Biochemist: The starting design is a 79-residue minibinder with this sequence: NEEEKKSISYIIYKELGEKLEKDGSKKSKKILKLFDKSIEKLAIKLDVEAPKPGGNDPEKYFKVIKEMVKYAEKLIKNA

Its target is the putative oxidoreductase DltE from Bacteroidota, possibly a single domain of it: MINVTSGLAFVPYTKVPVYSATKAFFHSFTLSLQYLLQSKNIEVIEIIPPALNTDLGGKGLHDAAPPVSDFIQAIFNQLQAGKTELTFSFSEVLVKANPEELKSAFQRLNPS

Predicted structure:
Amino acid sequence: MINVTSGLAFVPYTKVPVYSATKAFFHSFTLSLQYLLQSKNIEVIEIIPPALNTDLGGKGLHDAAPPVSDFIQAIFNQLQAGKTELTFSFSEVLVKANPEELKSAFQRLNPS
Amino acid sequence: NEEEKKSISYIIYKELGEKLEKDGSKKSKKILKLFDKSIEKLAIKLDVEAPKPGGNDPEKYFKVIKEMVKYAEKLIKNA
């Protein structure tokens, strides 16, 4: 099973609060599935994208974000290495962040 | 449809799947077997039906959440 979650599971974007909460649900559920399906020899892999250079949420909103092709190459390489938590760029930072770093990331994503 | 093609989940599943198929190695073929069409469809629907600025139909969104919870319970029951 390959589940696509998001860095928004770790730091919500308050302009899309329900979408952010859904990604938090997916992340938490994916962790439980990794444990519960292990006894059935069902592998569960999580892909945690950052914001990518797309028009999702509005034209030009993500122009500074990494290209989708760079992300896909990085995920492909991590899969070949046998990793089960696949990250890139800012999502790699978020998954390693402590609570204080997550607070700082929240304020940067949701400025006053 | 066109809105689904803009989903980040759709783009990731499509582009990664194509790259794995093109690679064709034993490991890539094993990874391709992990693709679950039910999860992919649900993830895409959640991206599409997510509330946006200007409003969305929350009933459609919560229907997709309910479908995902049912699929999750089925997976756990069979575990």

How does the binder sit?

Structural biologist: Every structure and binding outcome here is a computed prediction, with no measurement behind it. On binder helix 2, I12 nestles among target V4, I47, P49, F71 and I72, while L16 meets target I75, F76 and L79. Helix 3 reaches target Q80 and the strand beginning at M1. Helix 4 lies against target Y19, T22 and K23, and helix 5 runs from target V18 to L36.

Biochemist: What does I39→L, in helix 4, do?

Structural biologist: The modelled interaction stays about the same. Leucine keeps isoleucine's contact with target M1 and also reaches N3, to no evident benefit, so I39 stays.

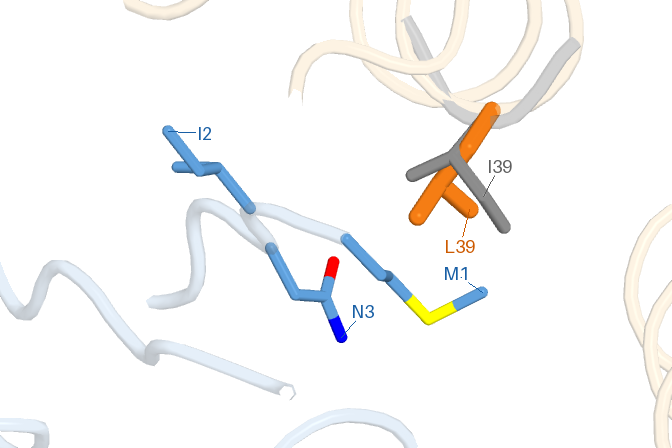
I39→L beside target M1, I2 and N3, with the old side chain gray, the new one orange and target residues blue. Throughout, dashed lines are the polar contacts of just the one model drawn; only those that persist from model to model count as bonds in the text.

Biochemist: And D23→L, in helix 2?

Structural biologist: Predicted binding hardly changes. Both side chains rest on target F76. Leucine might seem the better partner for an aromatic ring, but it earns no place here.

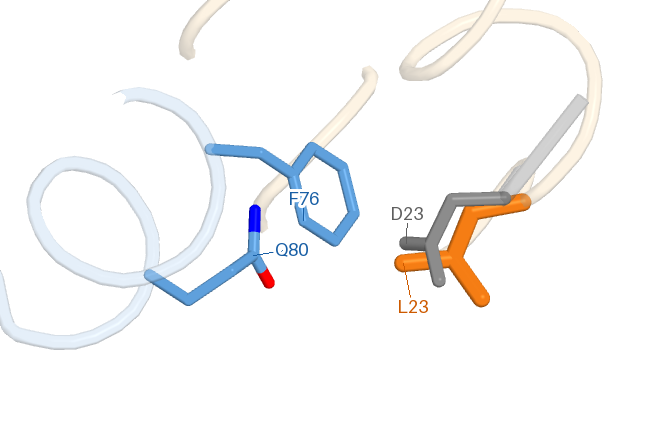
D23→L with target F76 and Q80.

Biochemist: What about A43→T, in helix 4?

Structural biologist: The modelled interaction gets stronger, and this becomes the working design. Alanine has no steady contact, whereas threonine grazes target V4 and F26. Its extra bulk may fill a small gap, though such light contacts explain little, and binder M68 loses target F25.

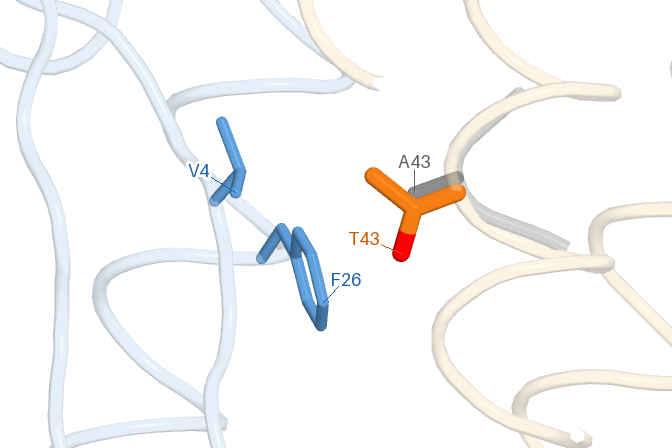
A43→T with target V4 and F26.

Biochemist: With T43 in place, how does L20→T in helix 2 fare?

Structural biologist: It leaves the modelled interaction about level. Leucine lies against target F76, which the shorter threonine only brushes, while contacts elsewhere come and go. The working design keeps L20.

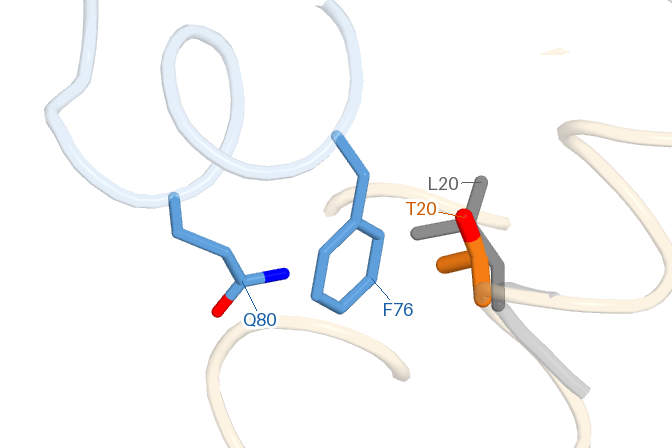
L20→T near target F76 and Q80.

Biochemist: And E15→N, on the same helix?

Structural biologist: There is no real change in predicted strength, so E15 remains. Either residue touches target I72, suggesting that this contact needs no negative charge.

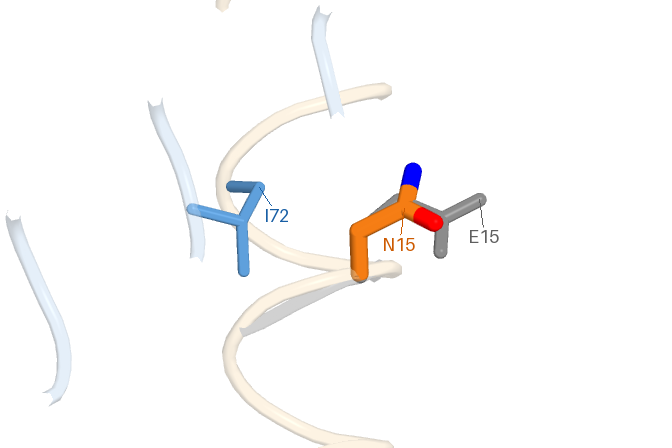
E15→N beside target I72.

Biochemist: What happens with A79→N, at the binder's C-terminus?

Structural biologist: The modelled interaction holds steady. Asparagine retains alanine's packing and backbone hydrogen bond with target K40 and adds contact with I42, but it is not carried forward.

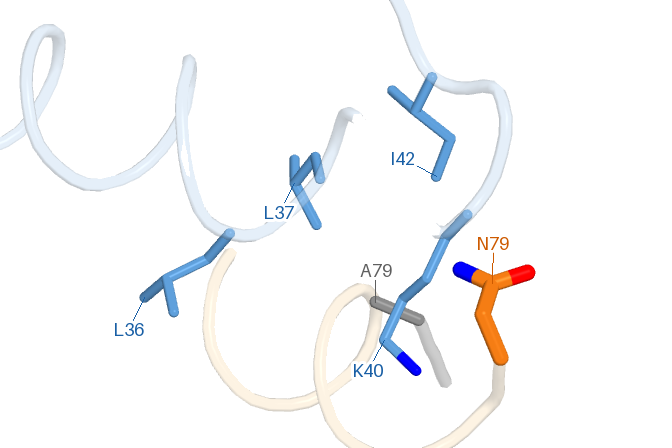
A79→N with target L36, L37, K40 and I42.

Biochemist: How about I8→Q, early in helix 2?

Structural biologist: Expected binding is much the same. In the working design isoleucine touches target N53, and glutamine meets P49 instead. This target loop seems to accept a polar neighbour too. I8 stays.

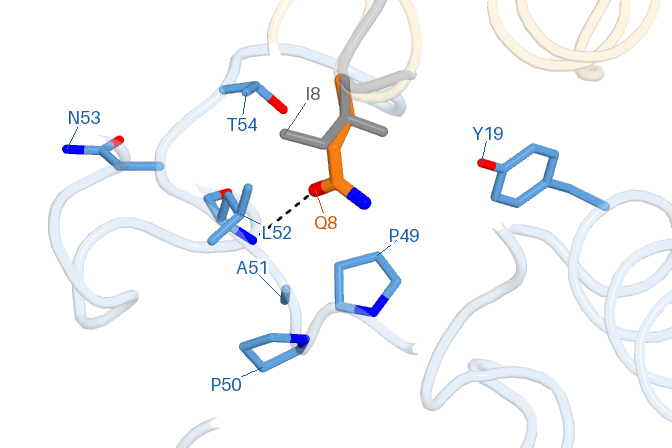
I8→Q near target P49, L52 and N53.

Biochemist: What does L46→E do in helix 4?

Structural biologist: The modelled interaction gets much weaker, and the substitution is dropped. Leucine sits against target T22, while glutamate finds no lasting partner. Burying a carboxylate is costly, which may unsettle the fit: binder I12 also loses target P49 and I72, and binder Y13 loses its hydrogen bond to the backbone of target I2.

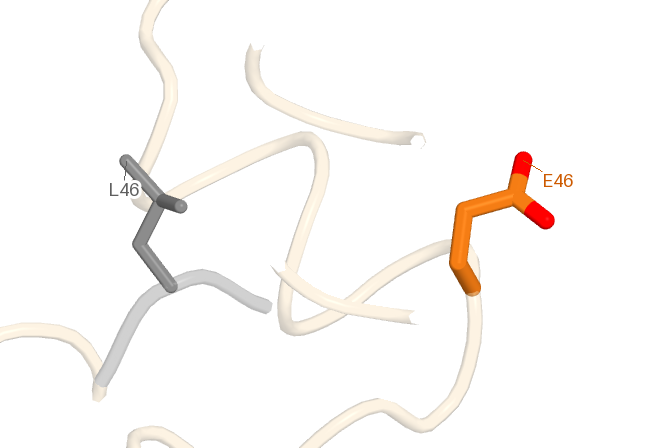
L46→E, with the old binder laid onto the new pose and no target residue close enough to draw.

Biochemist: Suppose L16→M in helix 2 comes together with A79→Q at the terminus?

Structural biologist: Together they leave predicted binding about where it is. Methionine keeps leucine's hydrophobic partners, target I75, F76 and L79, and adds I72. Glutamine loses the backbone hydrogen bond to target K40 and only skims that residue. The effects could cancel or both be small, and neither substitution is kept.

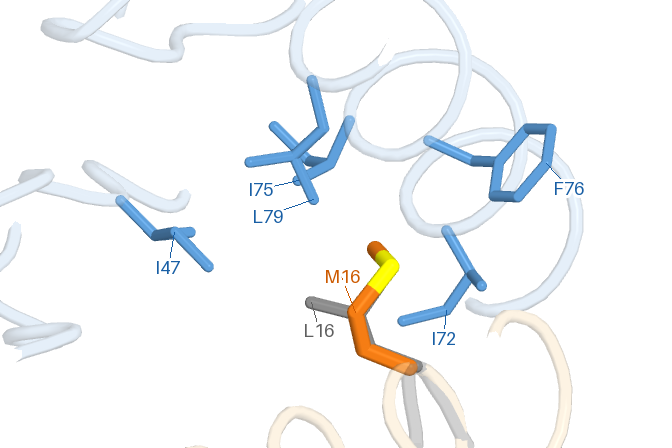
L16→M among target I47, I72, I75, F76 and L79.

Biochemist: And D47→P with P51→D, both in helix 4?

Structural biologist: That design has a far weaker modelled interaction and is set aside. Binder D47 hydrogen-bonds to target Y19 and forms a salt bridge with K23, whereas proline only grazes Y19 and may distort the helix. Aspartate at binder position 51 gives up proline's contact with target V18. The blame cannot be assigned to either substitution alone.

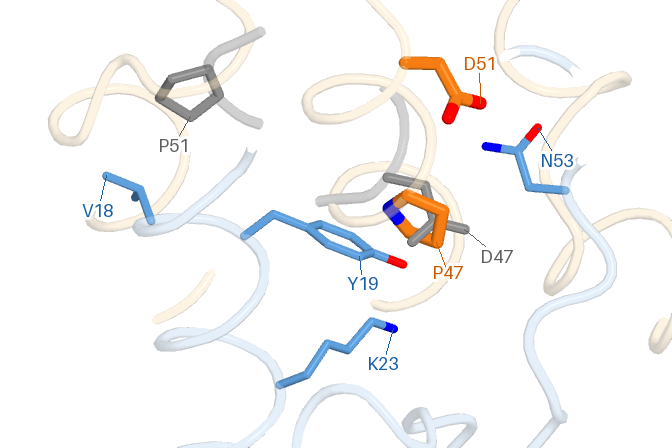
D47→P and P51→D with target V18, Y19, K23 and N53.

Biochemist: Back at the terminus, what about A79→Y?

Structural biologist: Predicted strength is essentially unchanged, so alanine stays. Tyrosine preserves the backbone hydrogen bond to target K40 and also leans on L37. This end of the binder appears indifferent to side-chain size.

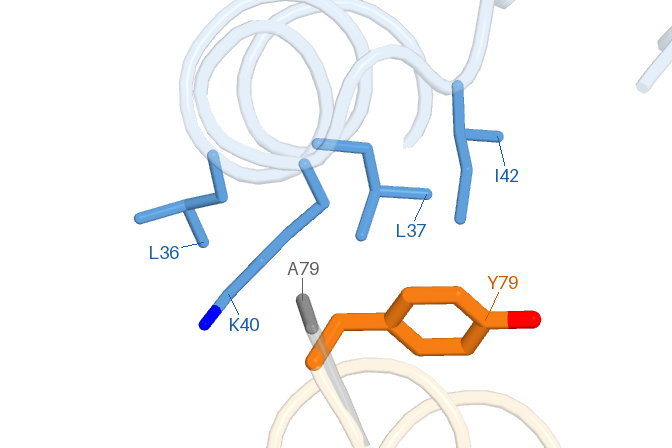
A79→Y with target L36, L37, K40 and I42.

Biochemist: What comes of L34→A, in helix 3?

Structural biologist: The modelled interaction is about as strong as before. Alanine loses leucine's contacts with target E43 and I45, but still touches I2 and keeps the backbone-to-backbone hydrogen bond with M1. The lost packing seems dispensable, though the working design retains L34.

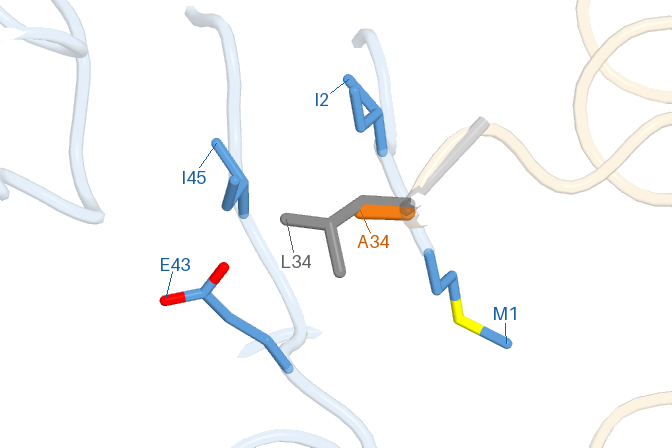
L34→A beside target M1, I2, E43 and I45.

Biochemist: And L34→M?

Structural biologist: Again predicted binding is level, and leucine stays. Methionine reproduces its contacts with target I2, E43 and I45 and the backbone bond to M1, as a similarly sized hydrophobic residue might.

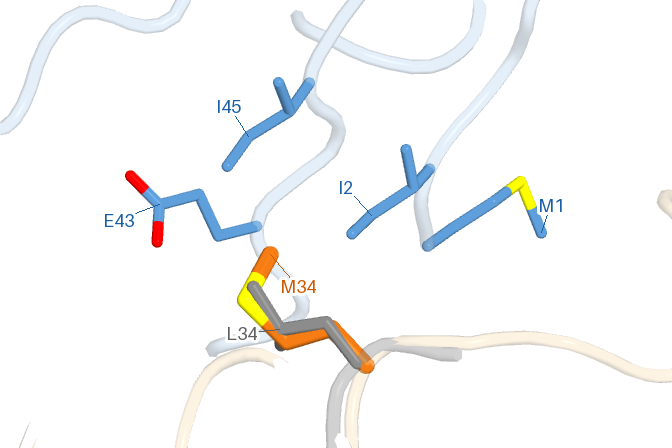
L34→M beside target M1, I2, E43 and I45.

Biochemist: What if helices 2 and 3 take L16→Q and L34→Q together?

Structural biologist: The modelled interaction shows little difference. Binder Q16 covers leucine's hydrophobic patch plus target I72. Binder Q34 keeps target M1 and I2, loses I45 and hydrogen-bonds to E43. Glutamine's methylene groups may supply enough packing to stand in for leucine. Neither is adopted.

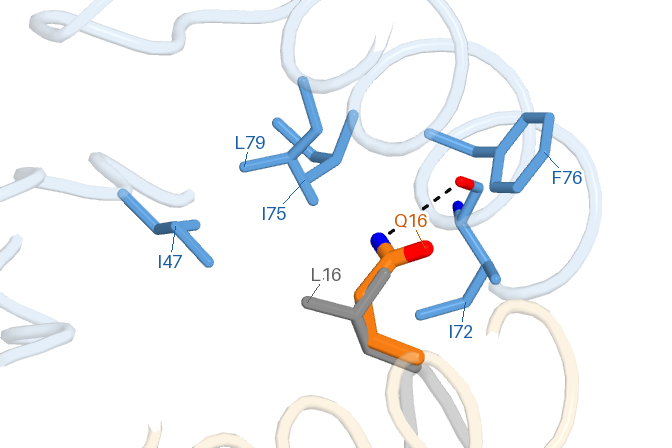
L16→Q among target I47, I72, I75, F76 and L79.

Biochemist: How about A50→G in helix 4, with N56→D in the following loop?

Structural biologist: The modelled interaction gets stronger, and both join T43 in the working design. Glycine retains only a trace of alanine's contact with target Y19. Where asparagine has no steady partner, binder D56 rests against target V16 and V18 and hydrogen-bonds to the backbone of V18 and Y19. A carboxylate suits the exposed amide groups at the start of a helix, so it may cap this one, although the two substitutions are not tested separately.

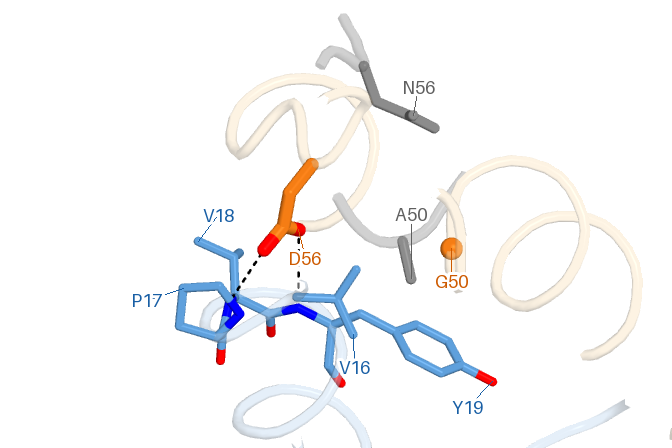
N56→D and A50→G with target V16, P17, V18 and Y19, the old binder laid onto the new pose.

Biochemist: What does Y61→H do in helix 5?

Structural biologist: It makes no appreciable difference to predicted binding. Histidine touches target V18, Y19 and T22 just as tyrosine does, so a smaller ring appears sufficient. Y61 remains.

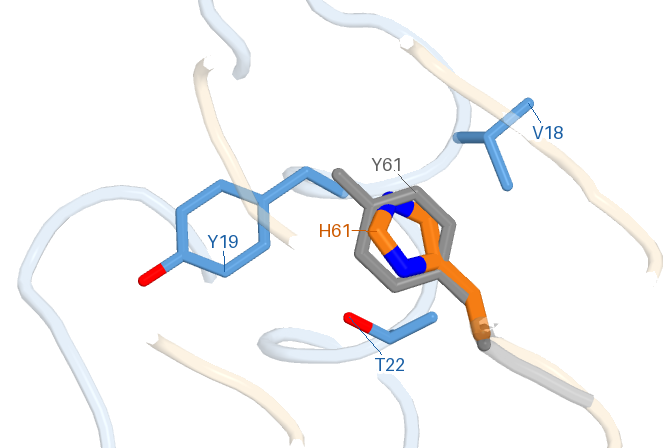
Y61→H against target V18, Y19 and T22.

Biochemist: And P51→E, in helix 4?

Structural biologist: This strengthens the modelled interaction, and E51 enters the working design. Proline at this stage touches target Y19, while glutamate reaches L56 in a target loop. No salt bridge appears, so longer reach or a more relaxed helix may be responsible. The earlier aspartate here is shorter and comes with D47→P in a different background, so it is no direct comparison.

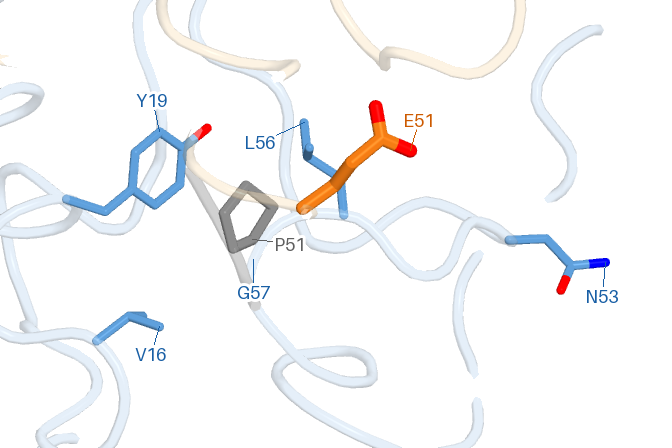
P51→E with target V16, Y19, N53, L56 and G57.

Biochemist: What about S9→W, in helix 2?

Structural biologist: The modelled interaction becomes much weaker, so serine stays. Serine simply touches target V4. Tryptophan adds contacts with target K23 and T54 and hydrogen bonds to the backbone of V4 and T5, but binder I12 loses target I47, and binder Y13 loses its packing against target I2. The bulky ring may gain its contacts by shifting its neighbours out of place.

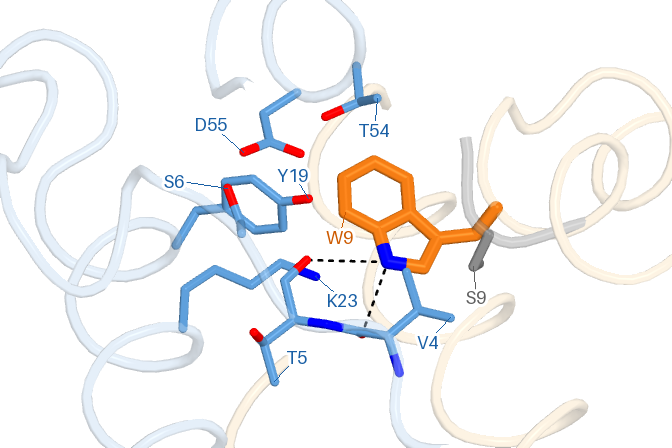
S9→W near target V4, T5, K23 and T54.

Biochemist: And L46→T in helix 4, together with Y61→L in helix 5?

Structural biologist: Predicted binding stays comparable, and the pair is not kept. Threonine touches target Y19 in place of leucine's contact with T22, while binder L61 keeps tyrosine's partners, target V18, Y19 and T22. This suggests that glutamate's trouble at binder position 46 lies more in its charge than in the loss of leucine.

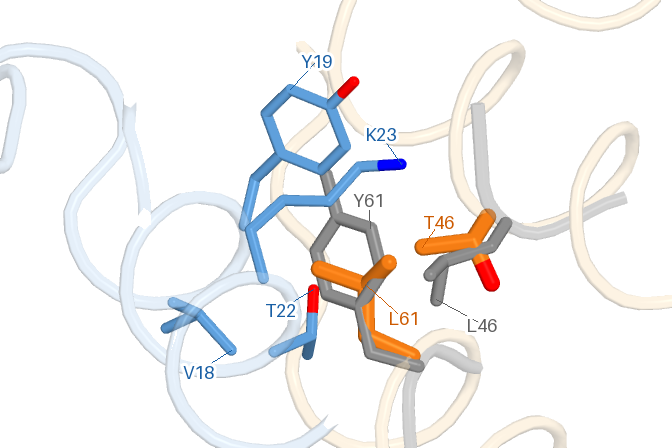
Y61→L and L46→T with target V18, Y19, T22 and K23.

Biochemist: Which design comes out best overall?

Structural biologist: The one carrying A43→T, A50→G, P51→E and N56→D. Its modelled interaction is far stronger than the starting design's, and its interface is predicted with confidence. Its sequence is: NEEEKKSISYIIYKELGEKLEKDGSKKSKKILKLFDKSIEKLTIKLDVEGEKPGGDDPEKYFKVIKEMVKYAEKLIKNA

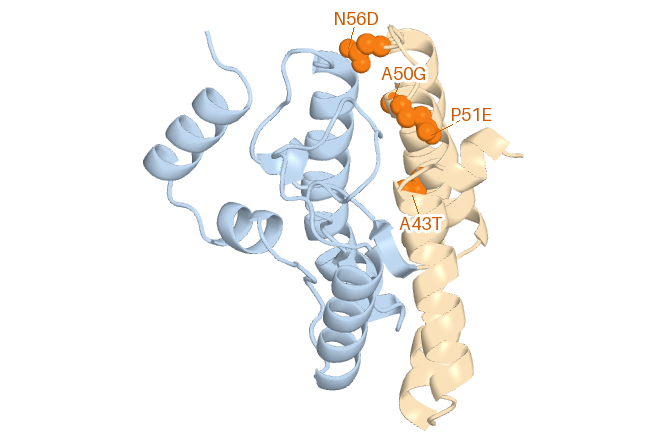
The whole final complex, with the target pale blue, the binder pale orange and the side chains that differ from the start as orange spheres.

Biochemist: So what does this target want from a binder?

Structural biologist: The predictions favor broad hydrophobic coverage with well-placed polar contacts. Binder I12 and Y13 cover the target's strands, L16 meets the helix bearing target F76, and helix 5 lines target F25, F26, F29 and L33 with nonpolar side chains. I12 and Y13 are never substituted, but both lose contacts in every design predicted to be much weaker.

The gains come from helix 4 and its following loop: threonine at 43 beside target V4, glutamate at 51 reaching target L56, and aspartate at 56, paired with glycine at 50, bonding to the backbone of target V18 and Y19. Binder D47 seems worth keeping opposite target Y19 and K23.

Binder positions 8, 15, 16, 20, 23, 34, 39, 61 and 79 tolerate the alternatives tried, some only tested in pairs, without predicted gain. The predictions argue against a negative charge at 46, a bulky ring at 9, and proline at 47 combined with aspartate at 51.